Designing a minibinder for an actinomycete luciferase-like domain-containing protein

The target is a luciferase-like domain-containing protein from Actinomycetes, possibly a single domain of it.

Target sequence: MKKFGFLSFGHYAIGHQCGITAADSLKQSLDFAQAADNLGVNGAYFRVHHFAPQAASPIPIMSAIAGSTKHIEVGTGVIDMRYENPYYLAEEAAALDLLSDGRVALGVSRGSPEPAKDGWRAFGYDAEQKNGSDMARRKFLQLLSAVRGEAVAEADTLERQYPQMYQPGTPLPIFPHSPASTGGFGGAPAPTPPPCRPPRTASTS

Starting binder, 75 residues: MRYLEVVLDAKKRKVKMTVEYDDGSEEKATIDLRNYDKQTIEFFNYDEDTGEYISGIFYITPDPKNPSKVKLVAN

Co-folded model of the target and the binder:
Amino acid sequence: MKKFGFLSFGHYAIGHQCGITAADSLKQSLDFAQAADNLGVNGAYFRVHHFAPQAASPIPIMSAIAGSTKHIEVGTGVIDMRYENPYYLAEEAAALDLLSDGRVALGVSRGSPEPAKDGWRAFGYDAEQKNGSDMARRKFLQLLSAVRGEAVAEADTLERQYPQMYQPGTPLPIFPHSPASTGGFGGAPAPTPPPCRPPRTASTS
Amino acid sequence: MRYLEVVLDAKKRKVKMTVEYDDGSEEKATIDLRNYDKQTIEFFNYDEDTGEYISGIFYITPDPKNPSKVKLVAN
């Protein structure tokens, strides 16, 4: 079955550059996604870049779209796992998937070249490999584990719990859990823009 | 439902779409981009069964030196 969608790059102008503002870029993307939803467009996806004049965090715009649309899938192409806490991302994605009745599709990557030198270090992360790909792979496995409902922590002593909910040592998953996320987000493969792309028509950027 | 044709008219800031429903009926629609300016957007078709991915990347501008009808056609 063929799916039709769009990927917004989220660019805006800064300083004395000609162009739109960050606020205009976000509002235009929201308005476009709402119009697309009314027409049965299958998906609205957002490019994620850090340290650039683009809408870096995807969760705010995805949440605005998911909460104001009925049918359109909302996703990323792609989150850079070097910049994410995988458990926090799992919490956000699950809550958003519940709010949208299963319309979340997460595209993720191990990262690509970008303007900042090791910019993910400013986010508090470290890696053994120079490009951070070992960290990104580890984080991706943690994300998959969390969204599947696997335990990532354990309950403390009853004295330290408030309220007292669990026997000490009880394995604890990330909450909330979306039933639609058992196999990962997006029941069908979302178009995840990889470093390599399929053949396409002519374009400029 | 499937998309038969998507036409971006960047000069007029419109996306025109033709959709075919499972019963063979068609719908034509226009998405207005009046304030969608100086941004890059990708439109794509993805085949879930084959994994085929057809896309085009467009820089949307009212610049009359870049006249602009571009079609993305579903197979």
């Amino acid at each position: 079955m063929k799916k039709f969608g769009f990927l917004s790059f989220g660019h805006y102008a800064i300083g004395h550059q000609c162009g739109i503002t960050a606020a205009d870029s976000l509002k235009q993307s929201l308005d476009f996604a709402q119009a697309a939803d009314n027409l049965g467009v299958n998906g609205a996806y957002f490019r994620v870049h850090h340290f650039a004049p683009q809408a870096a965090s995807p969760i705010p715009i995805m949440s605005a779209i998911a909460g104001s649309t009925k049918h359109i899938e909302v996703g990323t192409g792609v989150i850079d796992m070097r910049y994410e806490n995988p458990y926090y991302l799992a919490e956000e994605a699950a809550a958003l998937d519940l709010l949208s009745d299963g319309r979340v599709a997460l595209g993720v990557s191990r990262g690509s070249p970008e303007p900042a030198k090791d910019g993910w270090r400013a986010f508090g992360y470290d890696a053994e490999q120079k490009n951070g790909s070992d960290m990104a792979r580890r984080k991706f496995l943690q994300l998959l584990s969390a969204v599947r409902g696997e335990a990532v922590a354990e309950a403390d002593t009853l004295e330290r719990q408030y309220p007292q909910m669990y026997q000490p040592g009880t394995p604890l998953p990330i909450f909330p859990h979306s039933p639609a996320s058992t196999g990962g987000f997006g029941g069908a493969p979302a178009p995840t823009p990889p470093p390599c792309r399929p053949p396409r028509t002519a374009s400029t950027s | 439902m499937r998309y038969l044709e998507v036409v971006l008219d960047a000069k007029k800031r419109k996306v025109k779409m033709t959709v075919e429903y499972d019963d063979g009926s068609e719908e034509k629609a226009t998405i207005d981009l009046r304030n969608y300016d100086k941004q890059t957007i990708e439109f794509f078709n993805y085949d879930e069964d084959t994994g085929e991915y057809i896309s085009g990347i467009f820089y949307i501008t009212p610049d009359p030196k870049n006249p602009s009808k571009v079609k993305l056609v579903a197979n």

All structures and outcomes here come from prediction, not measurement, and real binding may differ.

Do the binder swaps Tyr3→Glu and Asn45→Ser leave the target bound more firmly than the starting design does?

Prediction: No, about as firmly. Neither version settles into a reliable pose, so there are no contacts to interpret. The starting design remains the baseline.

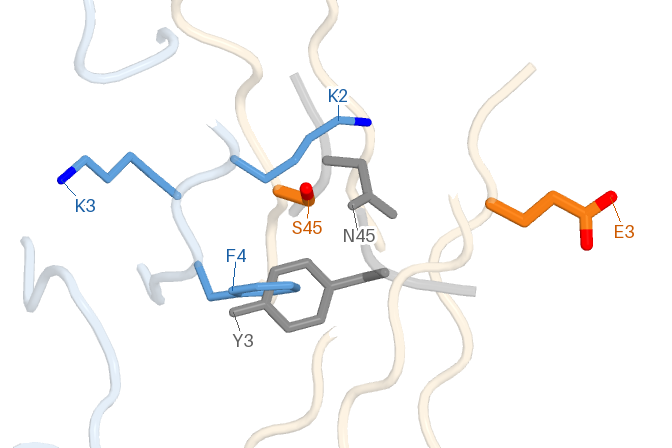
Tyr3→Glu and Asn45→Ser near target Lys2, Lys3 and Phe4, with old side chains gray, new ones orange and target residues blue. In every panel, a dashed line is a polar contact in that particular model; only those that persist from model to model count as bonds in the text.

Is binding lost with Tyr53→Lys and Ile54→Leu?

Prediction: No, it stays about level. These swaps in the binder's fifth strand leave its placement uncertain, and neither is kept.

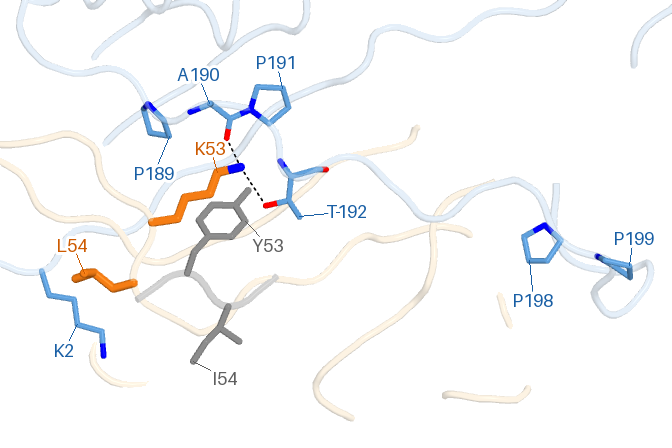
Tyr53→Lys and Ile54→Leu, with target Lys2, Pro189 to Thr192, Pro198 and Pro199.

Say we engineer Tyr36→Phe and Asp49→Ser into the binder. Gain, loss, or no real change?

Prediction: No real change. Removing a hydroxyl and a negative charge from two loops still yields no dependable pose. The baseline stands.

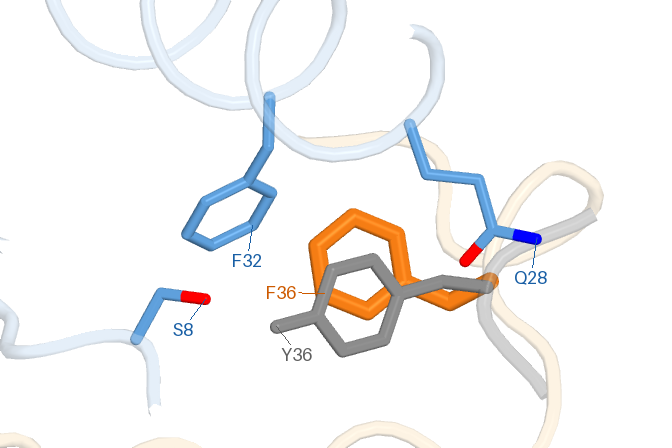
Tyr36→Phe, with target Ser8, Gln28 and Phe32.

Is a variant with Ala29→Asn, Gln39→Ile, Phe43→Tyr and Phe44→Val worth synthesizing for tighter binding?

Prediction: No, it probably binds worse. Three swaps fall in the fourth strand and one in the third, but without a trustworthy pose the decline has no structural explanation. They are dropped.

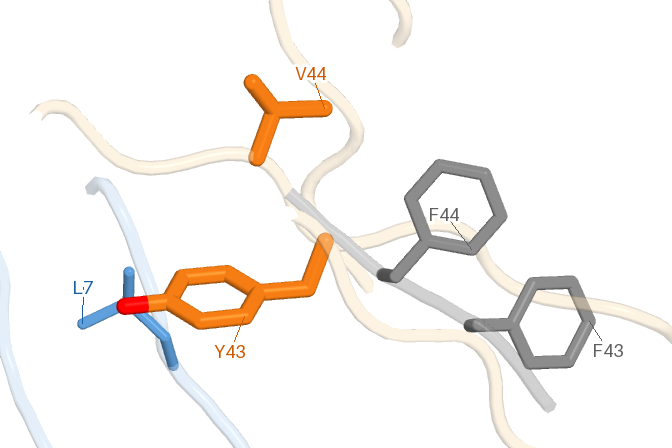
Phe44→Val and Phe43→Tyr, with target Leu7.

What are Phe43→Val, Tyr46→Asp, Ile54→Ser and Ile57→Leu likely to do to binding?

Prediction: Likely diminish it. The fourth and fifth strands lose nonpolar bulk, though the pose is too uncertain to show whether that matters. We keep the starting design.

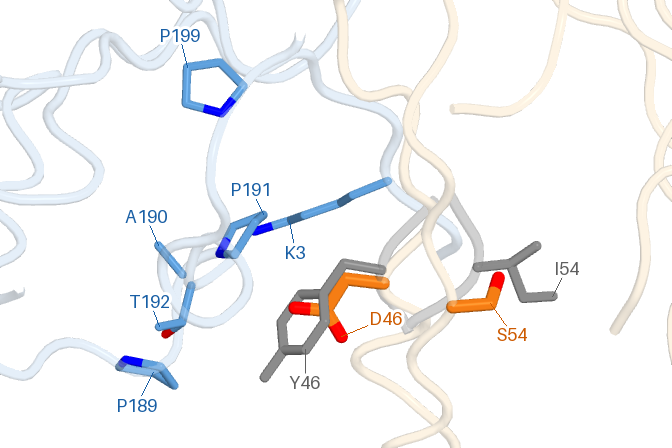
Tyr46→Asp and Ile54→Ser, with target Lys3, Pro189 to Thr192 and Pro199.

Do Ala29→Arg and Gln39→Leu give a firmer hold than the baseline?

Prediction: Yes, far firmer. A well-defined pose appears. The binder's Leu39, in the fourth strand, rests against Gln28, Ser29 and Phe32 of a target helix, while its Arg29, in the third strand, lies against the target's own Leu39. Leucine plausibly suits an aromatic neighbor better than polar glutamine does, and arginine's long stem can cover a nonpolar residue beyond alanine's reach. The swaps share the credit, and this becomes the baseline.

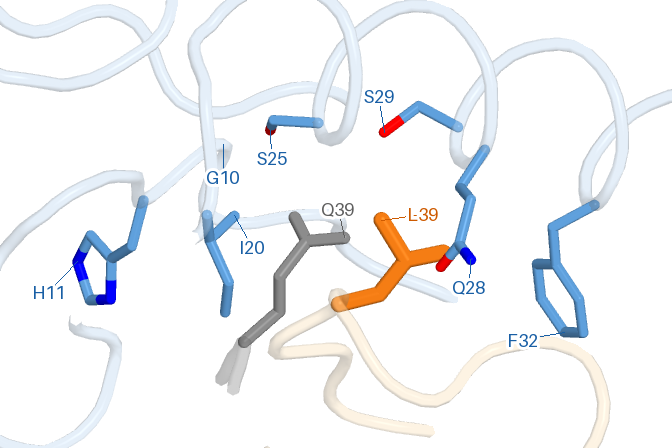
Gln39→Leu, with target Gly10, His11, Ile20, Ser25, Gln28, Ser29 and Phe32.

Is binding lost with Tyr3→Phe, Val19→Leu, Tyr53→Arg and Pro62→Leu?

Prediction: Yes, it declines sharply. The pose shifts. Binder Leu19 reaches target Phe4, and Arg53 trades target Pro191 for Pro193 and Pro194. But position 3 loses target Lys3, position 62 loses target Ile20, and binder Lys38 gives up a backbone hydrogen bond to target Gln28. The losses may outweigh the new packing. Nothing carries forward.

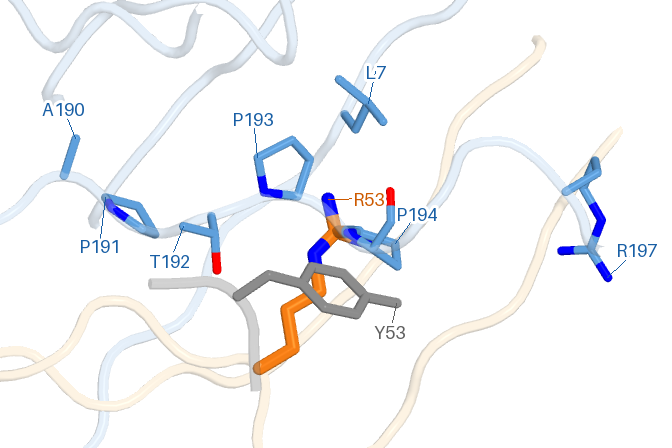
Tyr53→Arg, with target Leu7, Ala190 to Pro194 and Arg197.

Suppose we introduce Tyr3→Asn and Glu42→Ile. Gain, loss, or no real change?

Prediction: A large loss. The binder shifts, and Asn3 lacks the tyrosine's packing on target Lys3 and Phe4. Ile42 keeps the glutamate's backbone hydrogen bond to target Leu7 and its contact with target Phe9. Isoleucine does remove a charge, but the contacts cannot tell us which swap is responsible. Both are discarded.

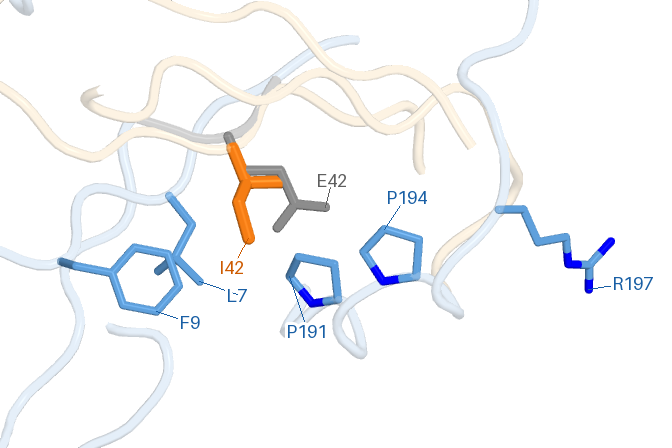
Glu42→Ile, with target Leu7, Phe9, Pro191, Pro194 and Arg197.

Would Val19→Ile, Leu33→Val, Tyr36→Phe and Pro64→Val be worth making for a tighter binder?

Prediction: No, binding is probably weaker. In a shifted pose, binder Ile19 gains target Leu39, and Phe36 moves from target Asp31 and Phe32 to Ile20 and Gln28. Val33 only grazes the helix, and Val64 stays off the interface. With contacts both gained and lost, no single cause stands out. The baseline holds.

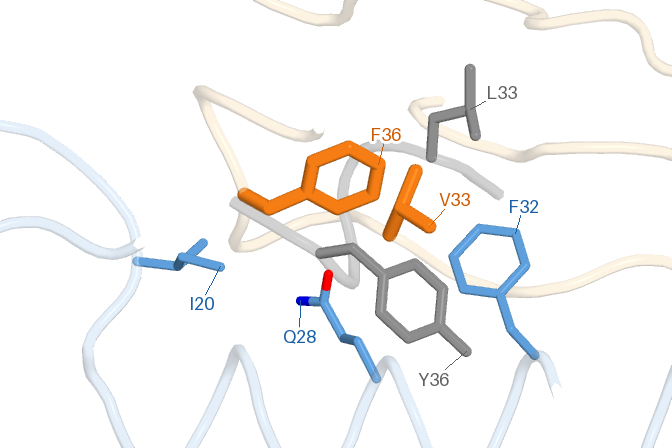
Tyr36→Phe and Leu33→Val, with target Ile20, Gln28 and Phe32.

What should we expect from Ile31→Phe, Leu33→Arg, Leu39→Val and Tyr46→Phe?

Prediction: Much weaker binding. The reliable pose disappears. Binder Ile31 had covered target Phe32, Ala35 and Leu39, with binder Leu39 also meeting Phe32. Enlarging one while shortening the other may spoil the fit against the helix, although the other two swaps could contribute. All four are set aside.

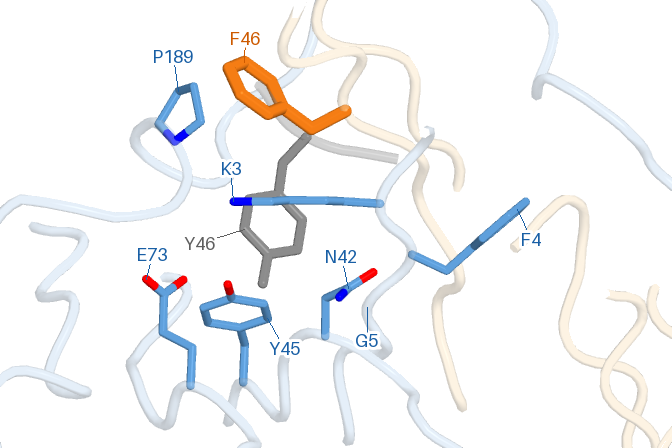
Tyr46→Phe, with target Lys3 to Gly5, Asn42, Tyr45, Glu73 and Pro189.

Is the target held more firmly with Tyr3→Glu, Tyr36→Ile, Asn45→Val and Tyr46→Val?

Prediction: Yes, more firmly. The pose shifts, and binder Val45 packs on target Phe4, where the asparagine had met Lys2. Binder Met1 and Leu4 join it there. Val46 sheds most of the tyrosine's packing but keeps the backbone hydrogen bond to target Lys3. Glu3 only brushes target Phe4, and Ile36 leaves the interface, so neither tyrosine's contacts seem essential. Valine favors strands, and the new nonpolar cluster may explain the gain. All four swaps enter the baseline.

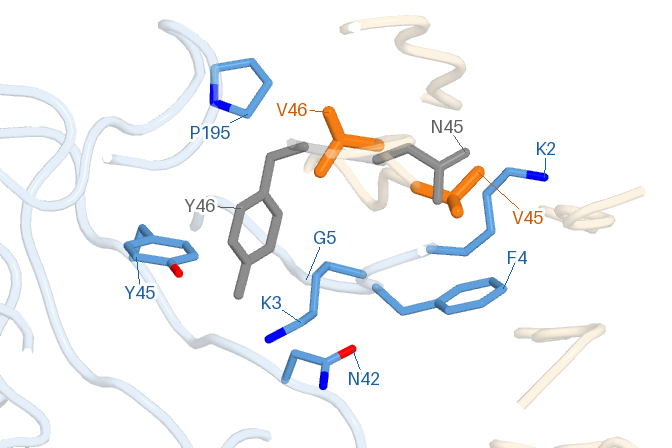
Tyr46→Val and Asn45→Val, with target Lys2 to Gly5, Asn42, Tyr45 and Pro195.

Do we lose binding with Lys28→Ser, Asp32→Lys, Asp37→Gly and Thr61→Asp?

Prediction: No, we gain it. The contacts do little to explain why. Binder positions 28 and 32 remain at the fringe, 61 makes no lasting contact, and Gly37 gives up a hydrogen bond to the backbone of target Ile20. Elsewhere, binder Glu27 gains target Leu39 and Ile41 gains target Ser8. Perhaps Lys32 is a better neighbor for target Asp31 than another acid, or glycine eases the loop. This is the new baseline.

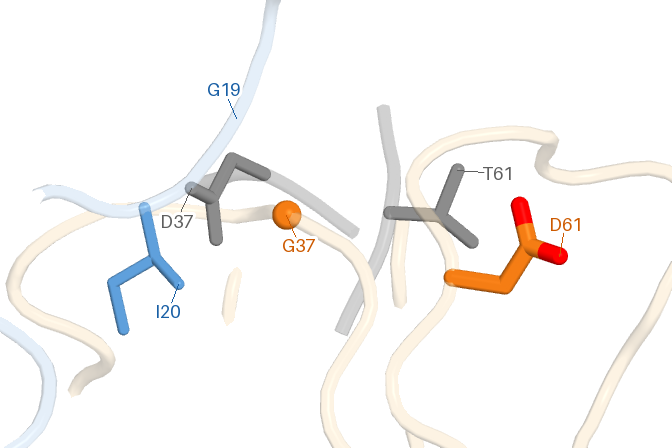
Asp37→Gly and Thr61→Asp, with target Gly19 and Ile20.

Say we put in Leu33→Arg and Lys38→Glu. Gain, loss, or no real change?

Prediction: Loss. Binder Arg33 forms salt bridges with target Asp24 and Asp31, but loses the leucine's contact with Phe32. Its neighbor Arg34 loses packing on target Asp24 and Lys27 and a backbone hydrogen bond to Gln28. Glu38 stays peripheral. The new arginine may simply displace a useful one, so the salt bridges need not be a net benefit. Neither swap stays.

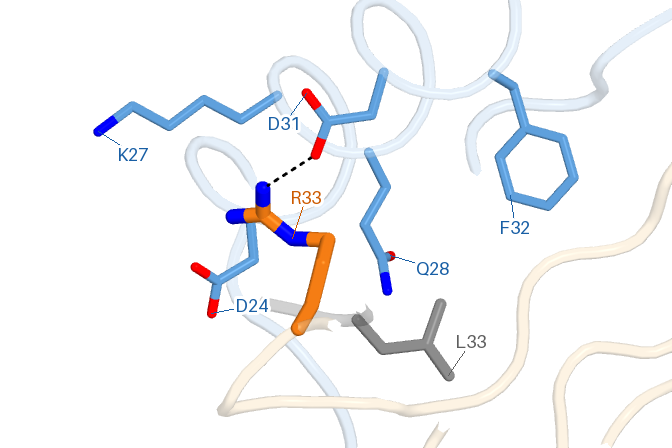
Leu33→Arg, with target Asp24, Lys27, Gln28, Asp31 and Phe32.

If tighter binding is the goal, is Arg2→Leu, Leu33→Ile, Val46→Ala and Ile54→Gln a set worth synthesizing?

Prediction: Probably not; binding looks unchanged. Binder positions 2 and 54 contribute little contact either way, and Ile33 loosens its touch on the helix without evident cost. Ala46 retains the hydrogen bond to target Lys3, which uses only backbone atoms. We stay with the baseline.

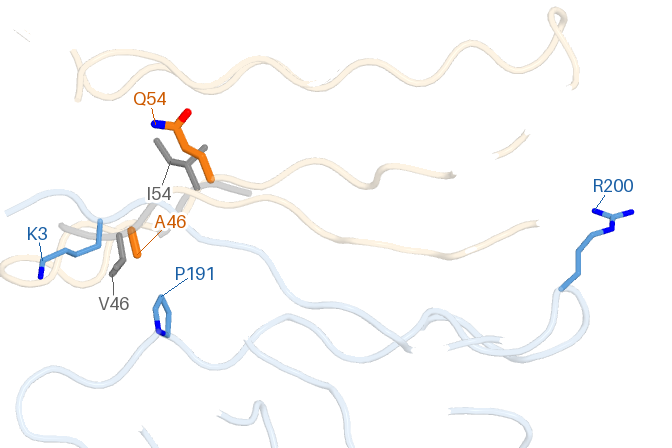
Val46→Ala and Ile54→Gln, with target Lys3, Pro191 and Arg200.

How are Glu27→Asp, Leu39→Lys, Asp47→Asn and Asp49→Glu likely to affect binding?

Prediction: They likely diminish it greatly. The pose moves. Binder Leu39, which by now packs on target Gly10 and His11, becomes a lysine that only skims the target's loops. Neutral Asn47 loses the salt bridge to target Lys2, and Glu49 loses the hydrogen bond to the backbone of target Met1, while Asp27 keeps its contact. Weakening both ends of the fourth strand is a plausible cause. The set is dropped.

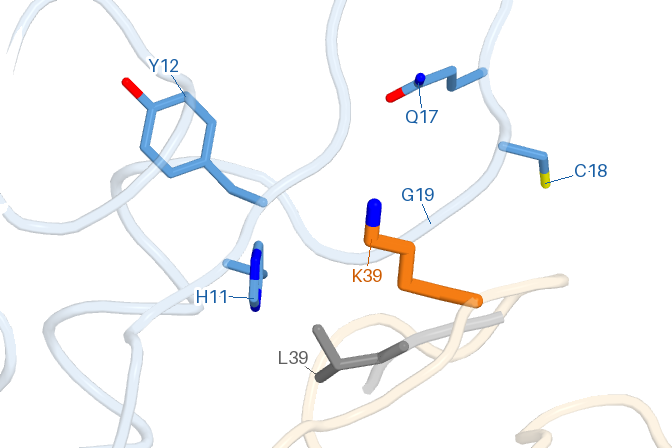
Leu39→Lys, with target His11, Tyr12 and Gln17 to Gly19.

Do Val15→Ala, Met17→Tyr, Lys38→Arg and Phe43→His tighten the baseline's grip?

Prediction: No, it is far looser. Binder Ala15 no longer reaches target Phe32, and the more polar His43 only grazes target Phe6, where the phenylalanine had packed. Tyr17 moves from target Ala36 to Phe32 and Ala35, and Arg38 makes no lasting contact. Poorer nonpolar packing around the two target phenylalanines may be the cost. None is kept.

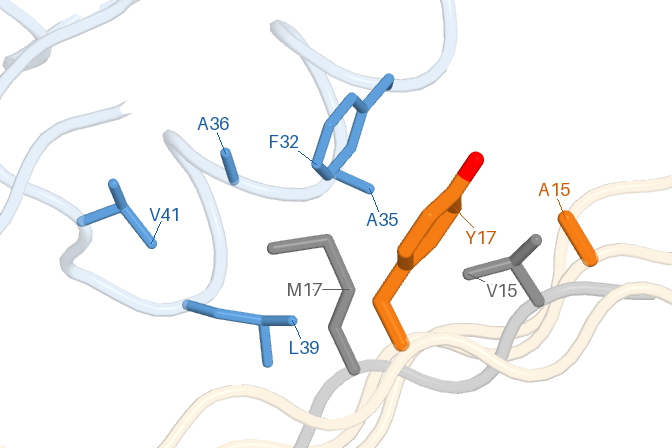
Met17→Tyr and Val15→Ala, with target Phe32, Ala35, Ala36, Leu39 and Val41.

Does binding suffer with Arg2→Ile, Gly56→Tyr, Lys71→Leu and Leu72→Tyr?

Prediction: Yes, severely. These positions hardly meet the target, yet binder Asp47 loses its salt bridge to target Lys2, and binder Leu39 loses target His11. The effect looks indirect, perhaps because bulky tyrosines disturb the binder's own sheet. The baseline is unchanged.

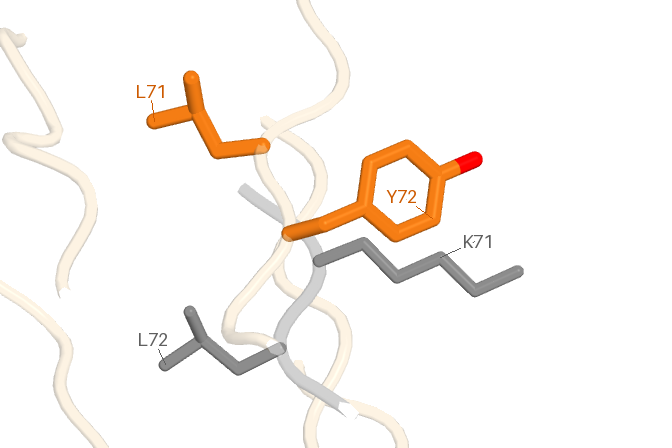
Leu72→Tyr and Lys71→Leu, with no target residue close enough to be drawn.

Say we make Val19→Leu and Ile31→Tyr. Gain, loss, or no real change?

Prediction: A large loss. Binder Leu19 keeps target Leu39 and adds Gly40. Tyr31 keeps target Phe32 but exchanges Ala35 for Gln28 and Asp31. Meanwhile binder Arg29 loses target Ala35, and Leu33 loses target Phe32. The larger side chains may crowd a closely fitted surface, and both are left out.

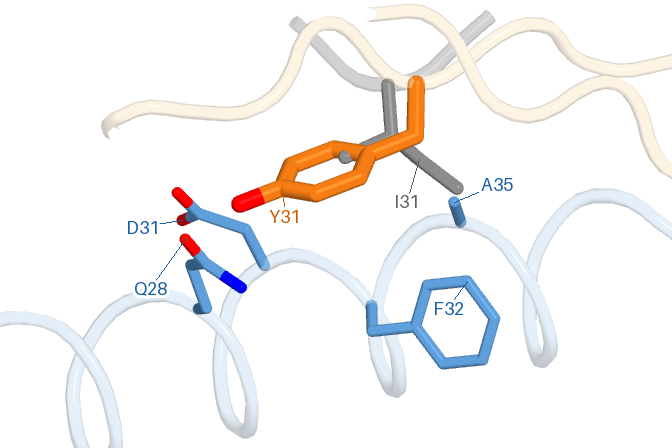
Ile31→Tyr, with target Gln28, Asp31, Phe32 and Ala35.

The best design overall comes from the step with Lys28→Ser, Asp32→Lys, Asp37→Gly and Thr61→Asp. It also carries Ala29→Arg, Gln39→Leu, Tyr3→Glu, Tyr36→Ile, Asn45→Val and Tyr46→Val. It has a confidently modelled interface and is predicted to bind far better than the start.

Final sequence: MRELEVVLDAKKRKVKMTVEYDDGSEESRTIKLRNIGKLTIEFFVVDEDTGEYISGIFYIDPDPKNPSKVKLVAN

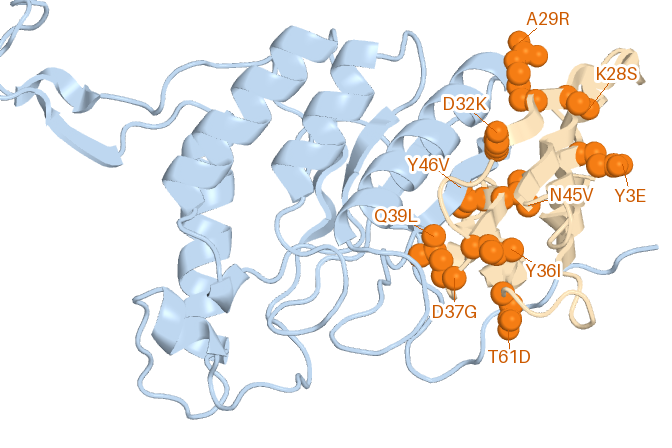
The final complex, with the target pale blue, the binder pale orange and side chains that differ from the start as orange spheres.

So what does this target want? The predictions favor a binder strand paired with the target's first strand, with binder residues 40, 42, 44, 46 and 48 forming backbone hydrogen bonds to target Phe9, Leu7, Gly5, Lys3 and Met1. Nonpolar side chains support the pairing: binder Ile41 and Phe43 on target Phe6, and Met1, Leu4 and Val45 on target Phe4. At the strand's ends, the favored designs have a leucine at binder position 39, against target Gly10 and His11, and an acid at 47, facing target Lys2.

On the target helix, the predictions favor moderately sized nonpolar residues: binder Val15, Ile31 and Leu33 around Phe32, Met17 on Ala36, and Val19 on Leu39. Arginines suit the margins, with binder Arg29 across target Ala35 and Leu39, and Arg34 forming a salt bridge to target Asp31.

They argue against aromatics at binder position 31, larger residues at 19, arginine at 33, replacing Phe43 or the leucine at 39, and added bulk at 56 and 72. Each of these was tried only alongside other swaps, so they are cautions drawn from groups of changes.